Editing an antibody Fv against a tail fiber protein

The site on this tail fiber protein poses a mixed chemical problem. Its strands carry valine and leucine side chains among charged and polar ones, so a binder has to cover greasy surface without burying polar groups that lack a partner. Every structure and binding effect described here comes from computation, and none has been measured.

Target sequence: MIERENVNVMVELGDRVKVDNPVDLQLKLNQLGQRLVDRLPTGYNVKLVRDGQFSFLLGIISQRGIVEQQFGIQWNPVSKFVTWAGVL

Starting Fv: VH: QVQLQQSGDDLVKPGASVKLSCKASGYTFSDSPMDWIKQRPGQGLEWIGRIYPFFGEPYYNEIFKGKATLTVDISSSTAYIQLSSLSSEDSAVYFCARNFFGDRKLQYWGQGTSVTVSS VL: DIQMTQSPASLSASVGETVTITCRTSGDIGKYLAWYQQKQGKSPQLLVYNAKNLADGVPSRFSGSGSVTQYTLKISSLQPEDFGNYYCQHYTFLSSTFGGGTKVEIK

The two are predicted to dock like this:
Amino acid sequence: MIERENVNVMVELGDRVKVDNPVDLQLKLNQLGQRLVDRLPTGYNVKLVRDGQFSFLLGIISQRGIVEQQFGIQWNPVSKFVTWAGVL
Amino acid sequence: QVQLQQSGDDLVKPGASVKLSCKASGYTFSDSPMDWIKQRPGQGLEWIGRIYPFFGEPYYNEIFKGKATLTVDISSSTAYIQLSSLSSEDSAVYFCARNFFGDRKLQYWGQGTSVTVSS
Amino acid sequence: DIQMTQSPASLSASVGETVTITCRTSGDIGKYLAWYQQKQGKSPQLLVYNAKNLADGVPSRFSGSGSVTQYTLKISSLQPEDFGNYYCQHYTFLSSTFGGGTKVEIK
């Protein structure tokens, strides 16, 4: 079970990602995913699904394959920051 | 504004295949996943799978792998389900539904397509 | 995968009564639960999402509650248009699972 404190840290890290060139968006979000995995308990994984040109879904998956948390992620082409589209 | 218009009902023979369509309007088709749901007469809802139209990537309920194939045509804003090797167990209403994650509250369903597999 | 057990399978109630439908899950699904109403011959309609949030246009007599592995839909002061079938749904970005359904009939 993912602790509430770990969720808050993950959201904060996501809110600070700036991507100047949309060509790099997939790479930058993959790097965010790896940083999140590094902060999770052993056996947890992160899966990223791109569901639009600037939108992604991110899920935190337990070692038993249960989706414990999922987030919408959106890149804003004006501000150039990645933002959470909502905690799902 | 959002509408999901499904293809007409089908009567098919055992062993045949059928392809059902779901035409979307009122939103950007490539930005939302599309779910398919089966409902046999007098029975509950059974999730078949989901497709993310942007890359055409499907995810299936394990029991429908090999039975159902999900595809999209972005240019026509249409999602498809193909059902193969039909049997009486496949006689059902099939719904498409626009699925959304996050805090968005809108979820839309098509009217359903009835498939009847003759004996 | 998550198993969903919805109860009761059916219930009878009079207009004006309050009814409760329960959905139990085999694991902690957090807030990722929705409730739907389906009238005979019609498509399902979303009532509640994220366990507790009322969908737009849904009357306030509907409410969702619960967490972890037990979730409840409450219908206060039942109206004639509320009779029909109700389903819970666990959803994730990878998959979905529906409960077995509850038929709410007029007594």
């Amino acid at each position: 079970m993912i602790e509430r404190e770990n969720v808050n840290v993950m959201v904060e890290l996501g809110d600070r990602v700036k991507v100047d060139n949309p060509v790099d968006l997939q790479l930058k979000l993959n790097q965010l995913g790896q940083r999140l995995v590094d902060r999770l308990p052993t056996g947890y994984n992160v899966k990223l699904v791109r569901d639009g040109q600037f939108s992604f879904l991110l899920g935190i998956i337990s070692q038993r394959g249960i989706v414990e948390q999922q987030f919408g992620i959106q890149w804003n082409p004006v501000s150039k920051f990645v933002t959470w589209a909502g905690v799902l | 504004q959002v509408q999901l218009q499904q293809s007409g009902d089908d009567l098919v023979k055992p062993g045949a295949s059928v392809k059902l369509s779901c035409k979307a309007s009122g939103y950007t088709f490539s930005d939302s996943p599309m779910d398919w749901i089966k409902q046999r007469p007098g029975q509950g809802l059974e999730w078949i799978g989901r497709i993310y139209p942007f890359f055409g990537e499907p995810y299936y309920n394990e029991i429908f792998k090999g039975k159902a194939t999900l595809t999209v045509d972005i240019s026509s804003s249409t999602a498809y389900i193909q059902l193969s090797s039909l049997s009486s167990e496949d006689s059902a209403v099939y719904f498409c539904a626009r699925n959304f994650f996050g805090d968005r509250k809108l979820q839309y369903w098509g009217q359903g397509t009835s498939v009847t597999v003759s004996s | 995968d998550i198993q969903m057990t919805q109860s009761p399978a059916s219930l009878s109630a009079s207009v004006g009564e309050t009814v409760t439908i329960t959905c139990r899950t085999s694991g902690d699904i957090g807030k990722y639960l929705a409730w739907y109403q389906q009238k005979q011959g019609k498509s399902p309609q979303l009532l509640v999402y994220n366990a507790k949030n009322l969908a737009d246009g849904v009357p306030s007599r509907f409410s969702g509650s619960g967490s972890v592995t037990q979730y409840t839909l409450k219908i206060s002061s039942l109206q004639p248009e509320d009779f029909g079938n109700y389903y819970c749904q666990h959803y994730t970005f990878l998959s979905s699972t529906f409960g077995g359904g509850t038929k709410v009939e007029i007594k």

Binder residues carry H: for the heavy chain or L: for the light chain, and unprefixed residues belong to the target. Numbering runs sequentially along each chain and follows no antibody scheme. Each step is made from the best design so far and compared with it.

Step 1 is H:S30T/H:F101R. H:S30 in CDR-H1 grazes D51 and G52, and H:F101 in CDR-H3 lies against L57 and L88. The predicted binding verdict is steady, so the starting design stays. The threonine only brushes D51, while the arginine keeps contact with L57, forms a salt bridge with D51 and hydrogen bonds to the F56 and I73 backbone. Those gains may be offset by lost contacts with L88, including a hydrogen bond from L:K31.

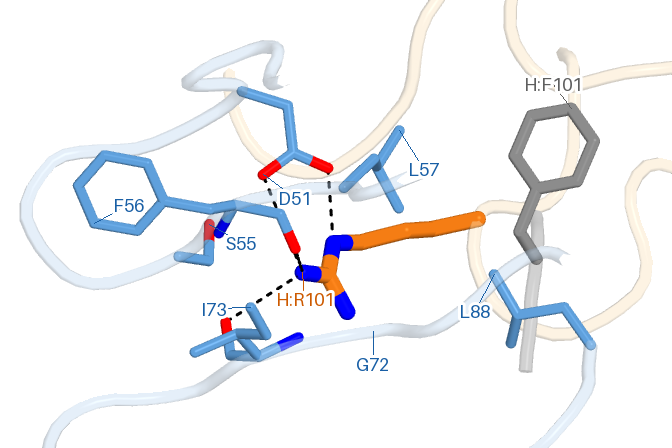
H:F101R near D51, L57 and L88, with the old side chain gray, the new one orange and target residues blue. Here and below, any dashes link polar atoms that lie close in one sampled model; the discussion ignores those that don't recur across predictions.

Step 2 is L:Y32V/L:T92S. L:Y32 in CDR-L1 rests on Q69, Q70 and L88 and hydrogen bonds to the backbone of the latter two, while L:T92 in CDR-L3 touches V67. This variant is predicted to bind less avidly than the best design so far. It has no reliable modelled pose, so any explanation comes from the old contacts. Valine lacks tyrosine's reach and hydroxyl, and serine gives up a methyl group beside V67; either could matter.

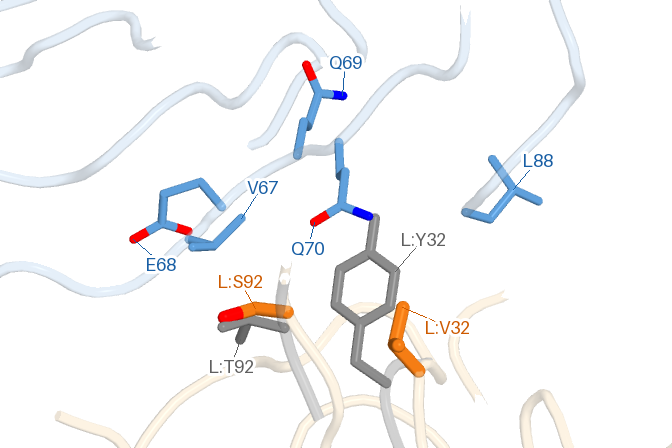
L:Y32V and L:T92S with target residues V67, Q69, Q70 and L88.

Step 3 is L:F93L/L:L94P, both in CDR-L3. L:F93 covers K47, V49, L57, G59 and V67, with its backbone hydrogen bonded to Q70, and L:L94 leans on K47. The variant is expected to show weaker binding, and the model cannot place it with confidence. Proline removes a backbone NH and restricts the loop's shape, which could disturb the neighboring contacts, but this step cannot separate that from the loss of the ring.

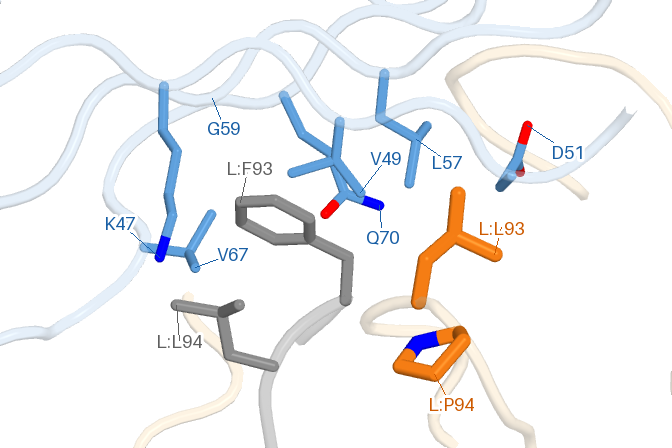
L:F93L and L:L94P with target residues K47, V49, L57 and V67.

Step 4 is H:Y59S/H:G102S/L:Y32F. H:Y59 in CDR-H2 lies against K47, H:G102 in CDR-H3 skims L88, and L:Y32 holds its backbone hydrogen bonds. Think of this set as a predicted downgrade to binding. No convincing pose emerges. Phenylalanine keeps the ring at L:32 but cannot hydrogen bond through its side chain, and serine at H:59 is probably too short to cover K47, so there is more than one suspect.

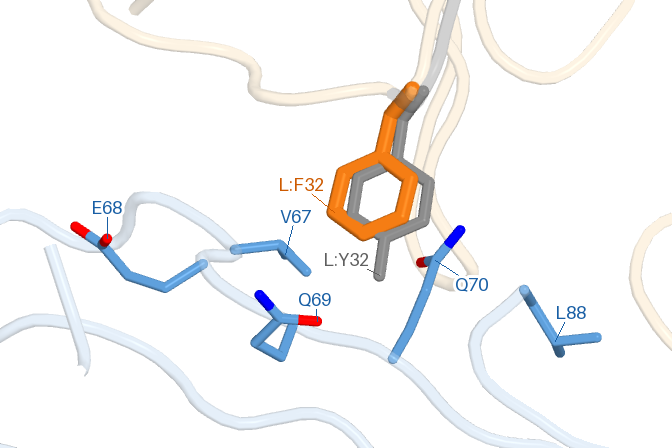
L:Y32F beside target residues Q69, Q70 and L88.

Step 5 is H:G102L/L:D28S/L:L94Y. The glycine is close to L88, L:D28 in CDR-L1 lightly touches M1 and I66, and L:L94 meets K47. It would seem that these edits leave predicted affinity lower. The binding geometry is unresolved. A tyrosine might crowd the space beside K47, though the old contacts are too sparse to settle the cause.

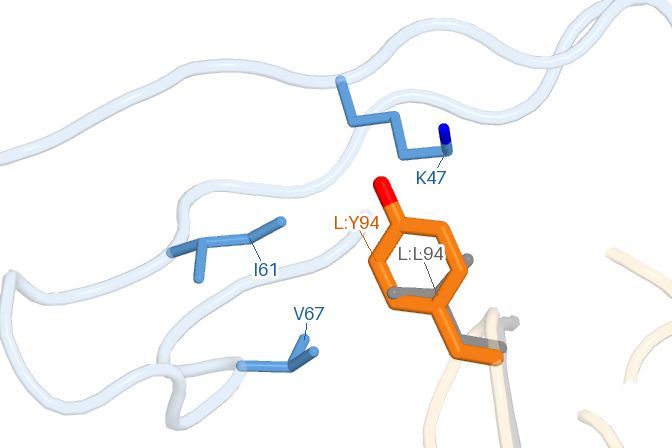
L:L94Y near K47, I61 and V67, with the variant laid onto the earlier design's pose.

Step 6 is H:F54R/L:D28E. H:F54 in CDR-H2 lies over R50, G52 and Q53, and L:D28 is peripheral, by M1 and I66. The computed call is worse, with no trustworthy pose. I suspect the arginine more than the conservative acid swap, since it replaces a flat ring with a positive charge next to R50.

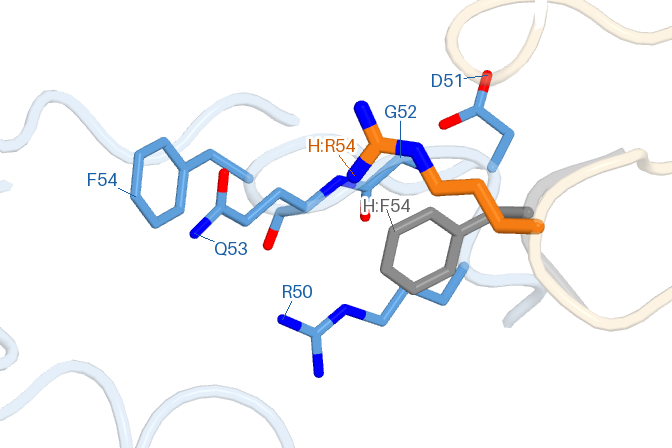
H:F54R near R50, G52 and Q53, with the variant overlaid on the earlier design's pose.

Step 7 is H:D31T/H:Y52D. H:D31 in CDR-H1 brushes D51, G52 and Q53, while H:Y52 in CDR-H2 sits on V49, D51 and L57. The predicted verdict is that binding worsens, and the complex is again uncertain. Aspartate at H:52 would uncover hydrophobic surface and bring a negative charge toward D51, a plausible double penalty.

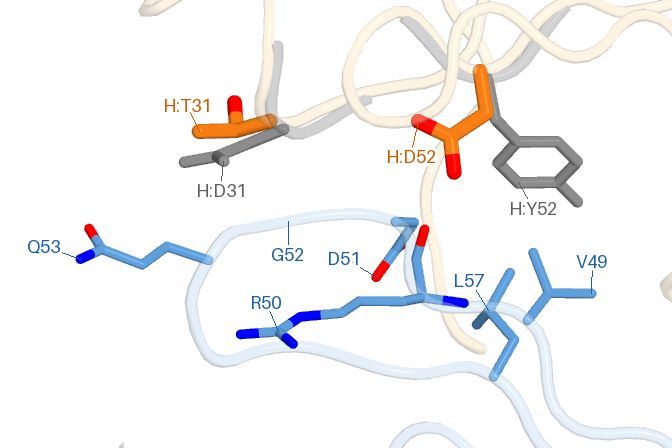
H:Y52D and H:D31T near V49, D51, Q53 and L57, shown on the earlier design's pose.

Step 8 is H:G102L/H:R104Q/L:G30R. H:G102 has only its glancing contact with L88, and neither H:R104 in CDR-H3 nor L:G30 in CDR-L1 touches the target consistently. This variant is predicted to bind more avidly, and it becomes the best design so far. H:L102 now reaches L57 and G72, L:R30 lies along E68 and hydrogen bonds to its backbone, and H:Q104 stays clear of the target. H:D31 also settles against G52 and bonds to the Q53 backbone, though the L:K31 bond to L88 is lost. Giving both glycines side chains probably fills unused space, but the credit is shared. The same leucine appears in step 5, which suggests the trouble there involves its companions.

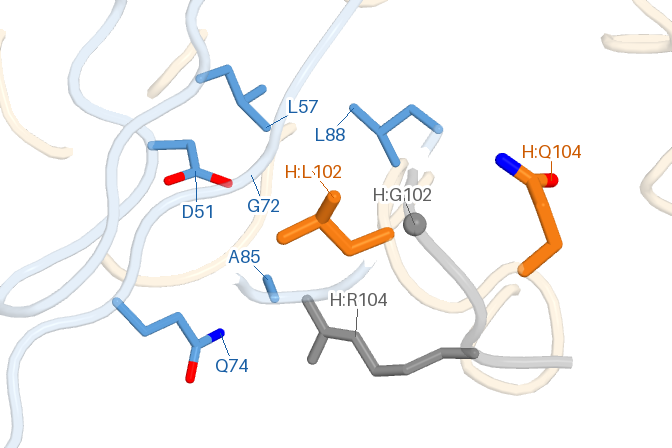
H:G102L and H:R104Q with target residues L57, G72 and L88.

Step 9 is H:D31S/L:Y32F/L:L94R. H:D31 has its new grip on G52 and Q53, L:Y32 rests on Q70 and L88, and L:L94 loosely borders K47, V49, I61 and V67. The variant is expected to show much weaker binding, and no dependable pose is found. Arginine at L:94 would put a charge among greasy side chains and near a lysine. The other edits may cost polar interactions as well.

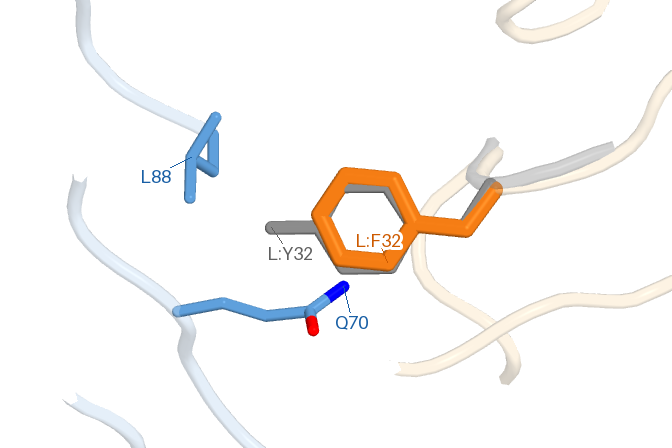
L:Y32F by Q70 and L88, with the variant placed on the earlier design's pose.

Step 10 is H:S30Y/L:T92I. H:S30 sits at the edge of D51 and G52, and L:T92 is against V67. Think of this pair as a large downgrade to predicted binding. The model gives no clear placement. Both edits add bulk, so crowding is possible, but the contacts do not reveal which is responsible.

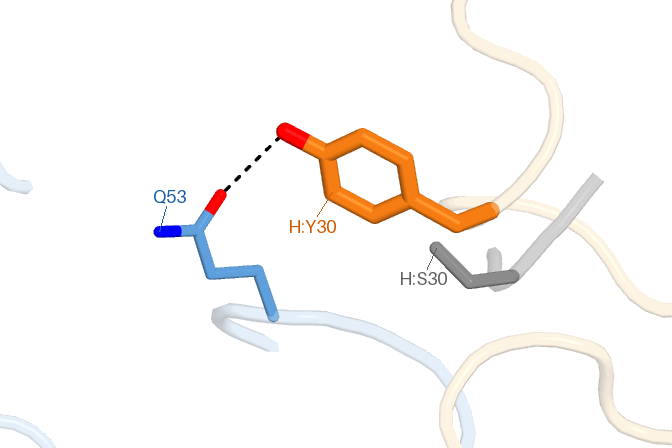
H:S30Y and target residue Q53.

Step 11 is H:L102V/L:F93Y. H:L102 contacts L57 and G72, and L:F93 occupies the patch around V49, L57, G59 and V67. It would seem that the pair leaves computed affinity far lower, without a credible pose. Valine may fall short of the surface that leucine reaches, and tyrosine would push a hydroxyl into a largely nonpolar spot.

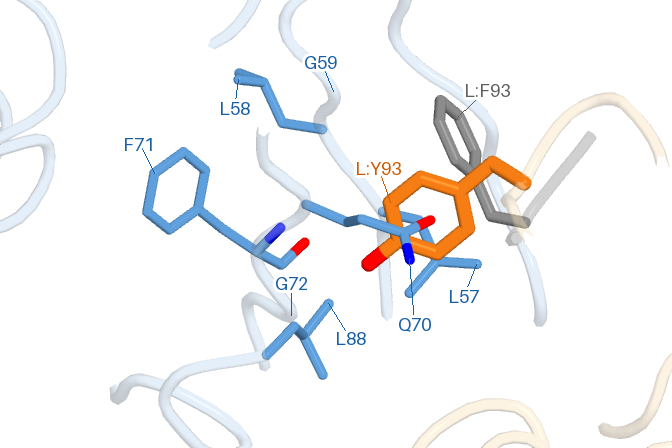
L:F93Y near L57, G59 and Q70, superimposed on the earlier design's pose.

Step 12 is H:Y52L/L:R30K. H:Y52 spans V49, D51 and L57, and L:R30 touches E68 and bonds to its backbone. The predicted call is far worse, and the pose is unreliable. Leucine preserves hydrophobicity but not the broad aromatic face, while lysine preserves charge but changes the hydrogen bonding geometry. Alongside step 7, this hints that the ring at H:52 matters.

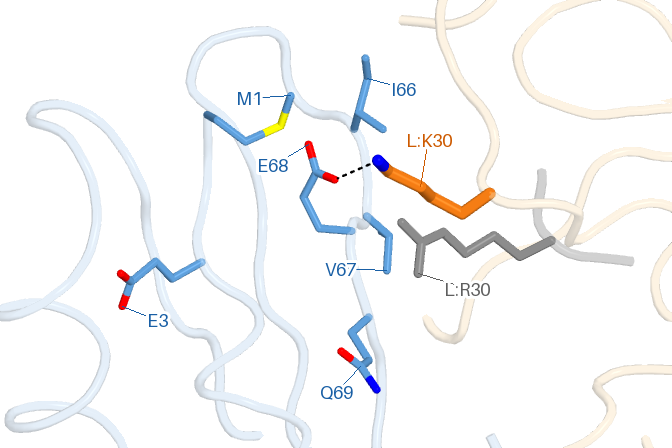
L:R30K with target residues M1, E68 and Q69.

Step 13 is H:S30T/L:F93L. H:S30 still grazes D51 and G52, and L:F93 touches K47, V49, L57, G59, V67 and Q70. The predicted binding verdict is improved, and both edits are carried forward. The threonine makes the same light contacts as serine. L:L93 nestles against V49, L57, L58, G59 and V67 and keeps the backbone bond to Q70, which L:Y91 now also bonds through its backbone. A few heavy chain contacts fade, including H:L102 with L57. A smaller branched side chain may seat CDR-L3 more closely, although leucine is not tested alone. This makes proline the likelier problem in step 3.

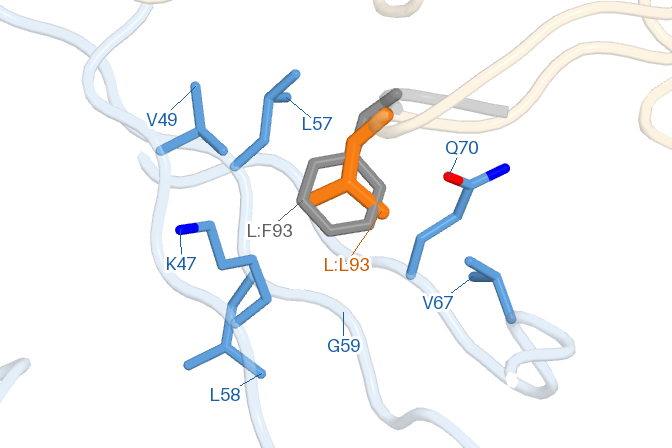
L:F93L among V49, L57, L58, G59, V67 and Q70.

Step 14 is H:F55N/L:R30N. H:F55 in CDR-H2 lies against R50, and L:R30 bonds to the E68 backbone. The variant is predicted to bind about as well as the best design so far, which stays unchanged. H:N55 only brushes R50, while L:N30 preserves the E68 bond and touches M1. That suggests L:30 can work without a positive charge and the ring at H:55 is dispensable, unless opposing effects cancel.

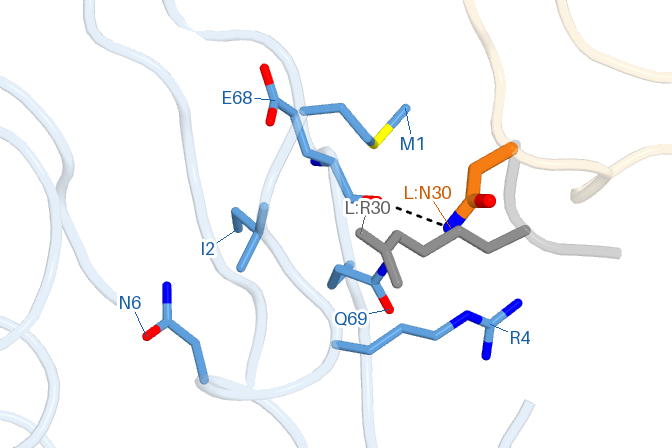
L:R30N with target residues M1, I2, E68 and Q69.

Step 15 is H:Y52M/H:F54L. These CDR-H2 rings together cover V49 through Q53, plus L57. The variant is expected to show far weaker binding, and it cannot be positioned confidently. Both replacements are hydrophobic, so greasiness alone seems insufficient here. Flat, rigid side chains may fit this stretch better.

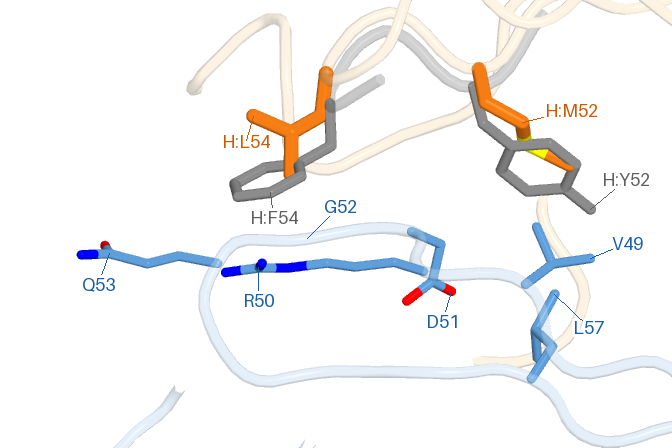
H:Y52M and H:F54L near V49, R50, D51 and L57.

Step 16 is H:P33S/H:F101R. H:P33 in CDR-H1 has no consistent target contact, and H:F101 now touches only L57. Think of this pair as a predicted upgrade to binding; it becomes the best design so far. H:S33 makes no steady contact either, and H:R101 merely skirts D51, S55 and Q74, without the salt bridge of step 1. The edited residues' contacts do not explain the gain. Removing proline may let CDR-H1 adjust, or arginine may suit the polar surroundings in this background.

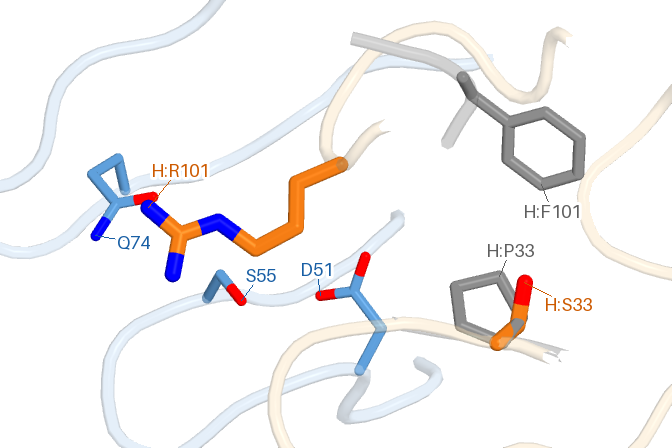
H:F101R and H:P33S with D51, S55 and Q74, the old binder laid onto the new pose.

Step 17 is H:S32Y/H:F54S/H:N99G. H:S32 in CDR-H1 makes a backbone-to-backbone hydrogen bond with D51, H:F54 covers R50, G52 and Q53, and H:N99 in CDR-H3 has no steady contact. It would seem that these edits leave predicted affinity much lower. H:Y32 loses the D51 bond, H:S54 touches only G52, and H:G99 remains out of contact. K47 also loses a salt bridge from H:E57 and a hydrogen bond from H:Y59. H:Q104 gains a bond to Q70, but that apparently cannot make up for the loosened CDR-H1 and CDR-H2.

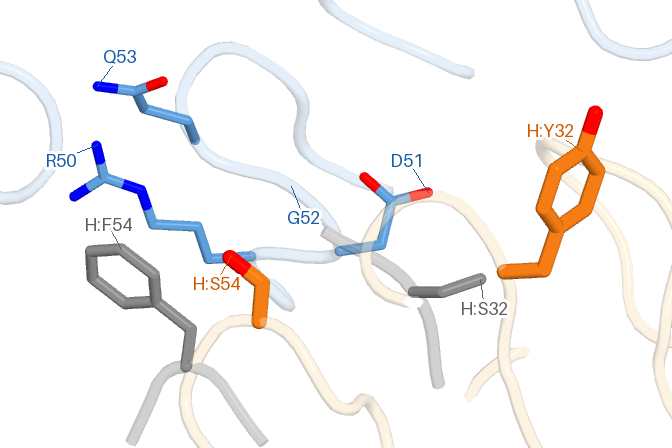
H:F54S and H:S32Y with target residues R50, D51, G52 and Q53.

The best design overall comes from step 16 and carries H:S30T/H:P33S/H:F101R/H:G102L/H:R104Q and L:G30R/L:F93L. It is predicted to bind far better than the start, with moderate confidence in the modelled interface.

Final Fv: VH: QVQLQQSGDDLVKPGASVKLSCKASGYTFTDSSMDWIKQRPGQGLEWIGRIYPFFGEPYYNEIFKGKATLTVDISSSTAYIQLSSLSSEDSAVYFCARNFRLDQKLQYWGQGTSVTVSS VL: DIQMTQSPASLSASVGETVTITCRTSGDIRKYLAWYQQKQGKSPQLLVYNAKNLADGVPSRFSGSGSVTQYTLKISSLQPEDFGNYYCQHYTLLSSTFGGGTKVEIK

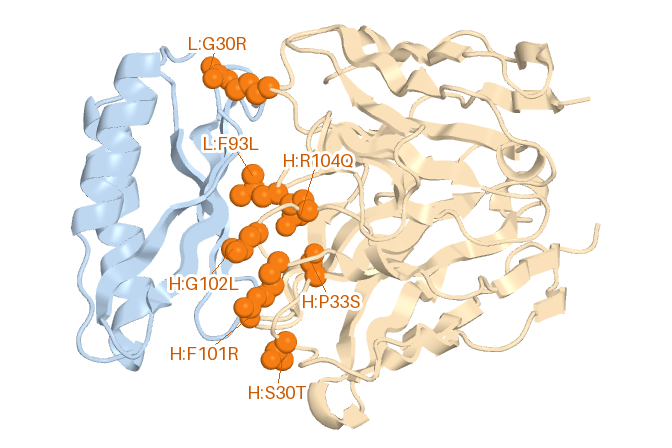
The whole final complex, with the target pale blue, the binder pale orange and side chains that differ from the start as orange spheres.

For this target, the predictions favor a compact hydrophobe at L:93 against V49, L57, G59 and V67, with the CDR-L3 backbone free to bond to Q70. Beside it they favor threonine at L:92 and leucine at L:94. On the heavy chain they favor aromatic rings at H:52 and H:54, leucine at H:102 over G72, and a small residue at H:32 whose backbone can meet D51. Polar contacts complete the fit: H:D31 to the Q53 backbone, H:E57 and H:Y59 to K47, L:Y32 to the Q70 and V87 backbone, and arginine or asparagine at L:30 to the E68 backbone. H:55 and H:101 look more accommodating.

Since every edit comes with companions, the cautions are inferences. The predictions argue against removing the rings at H:52 and H:54, placing like charges beside R50, D51 or K47, dropping the hydroxyl at L:32 or adding one at L:93, and putting proline or a large ring at L:94.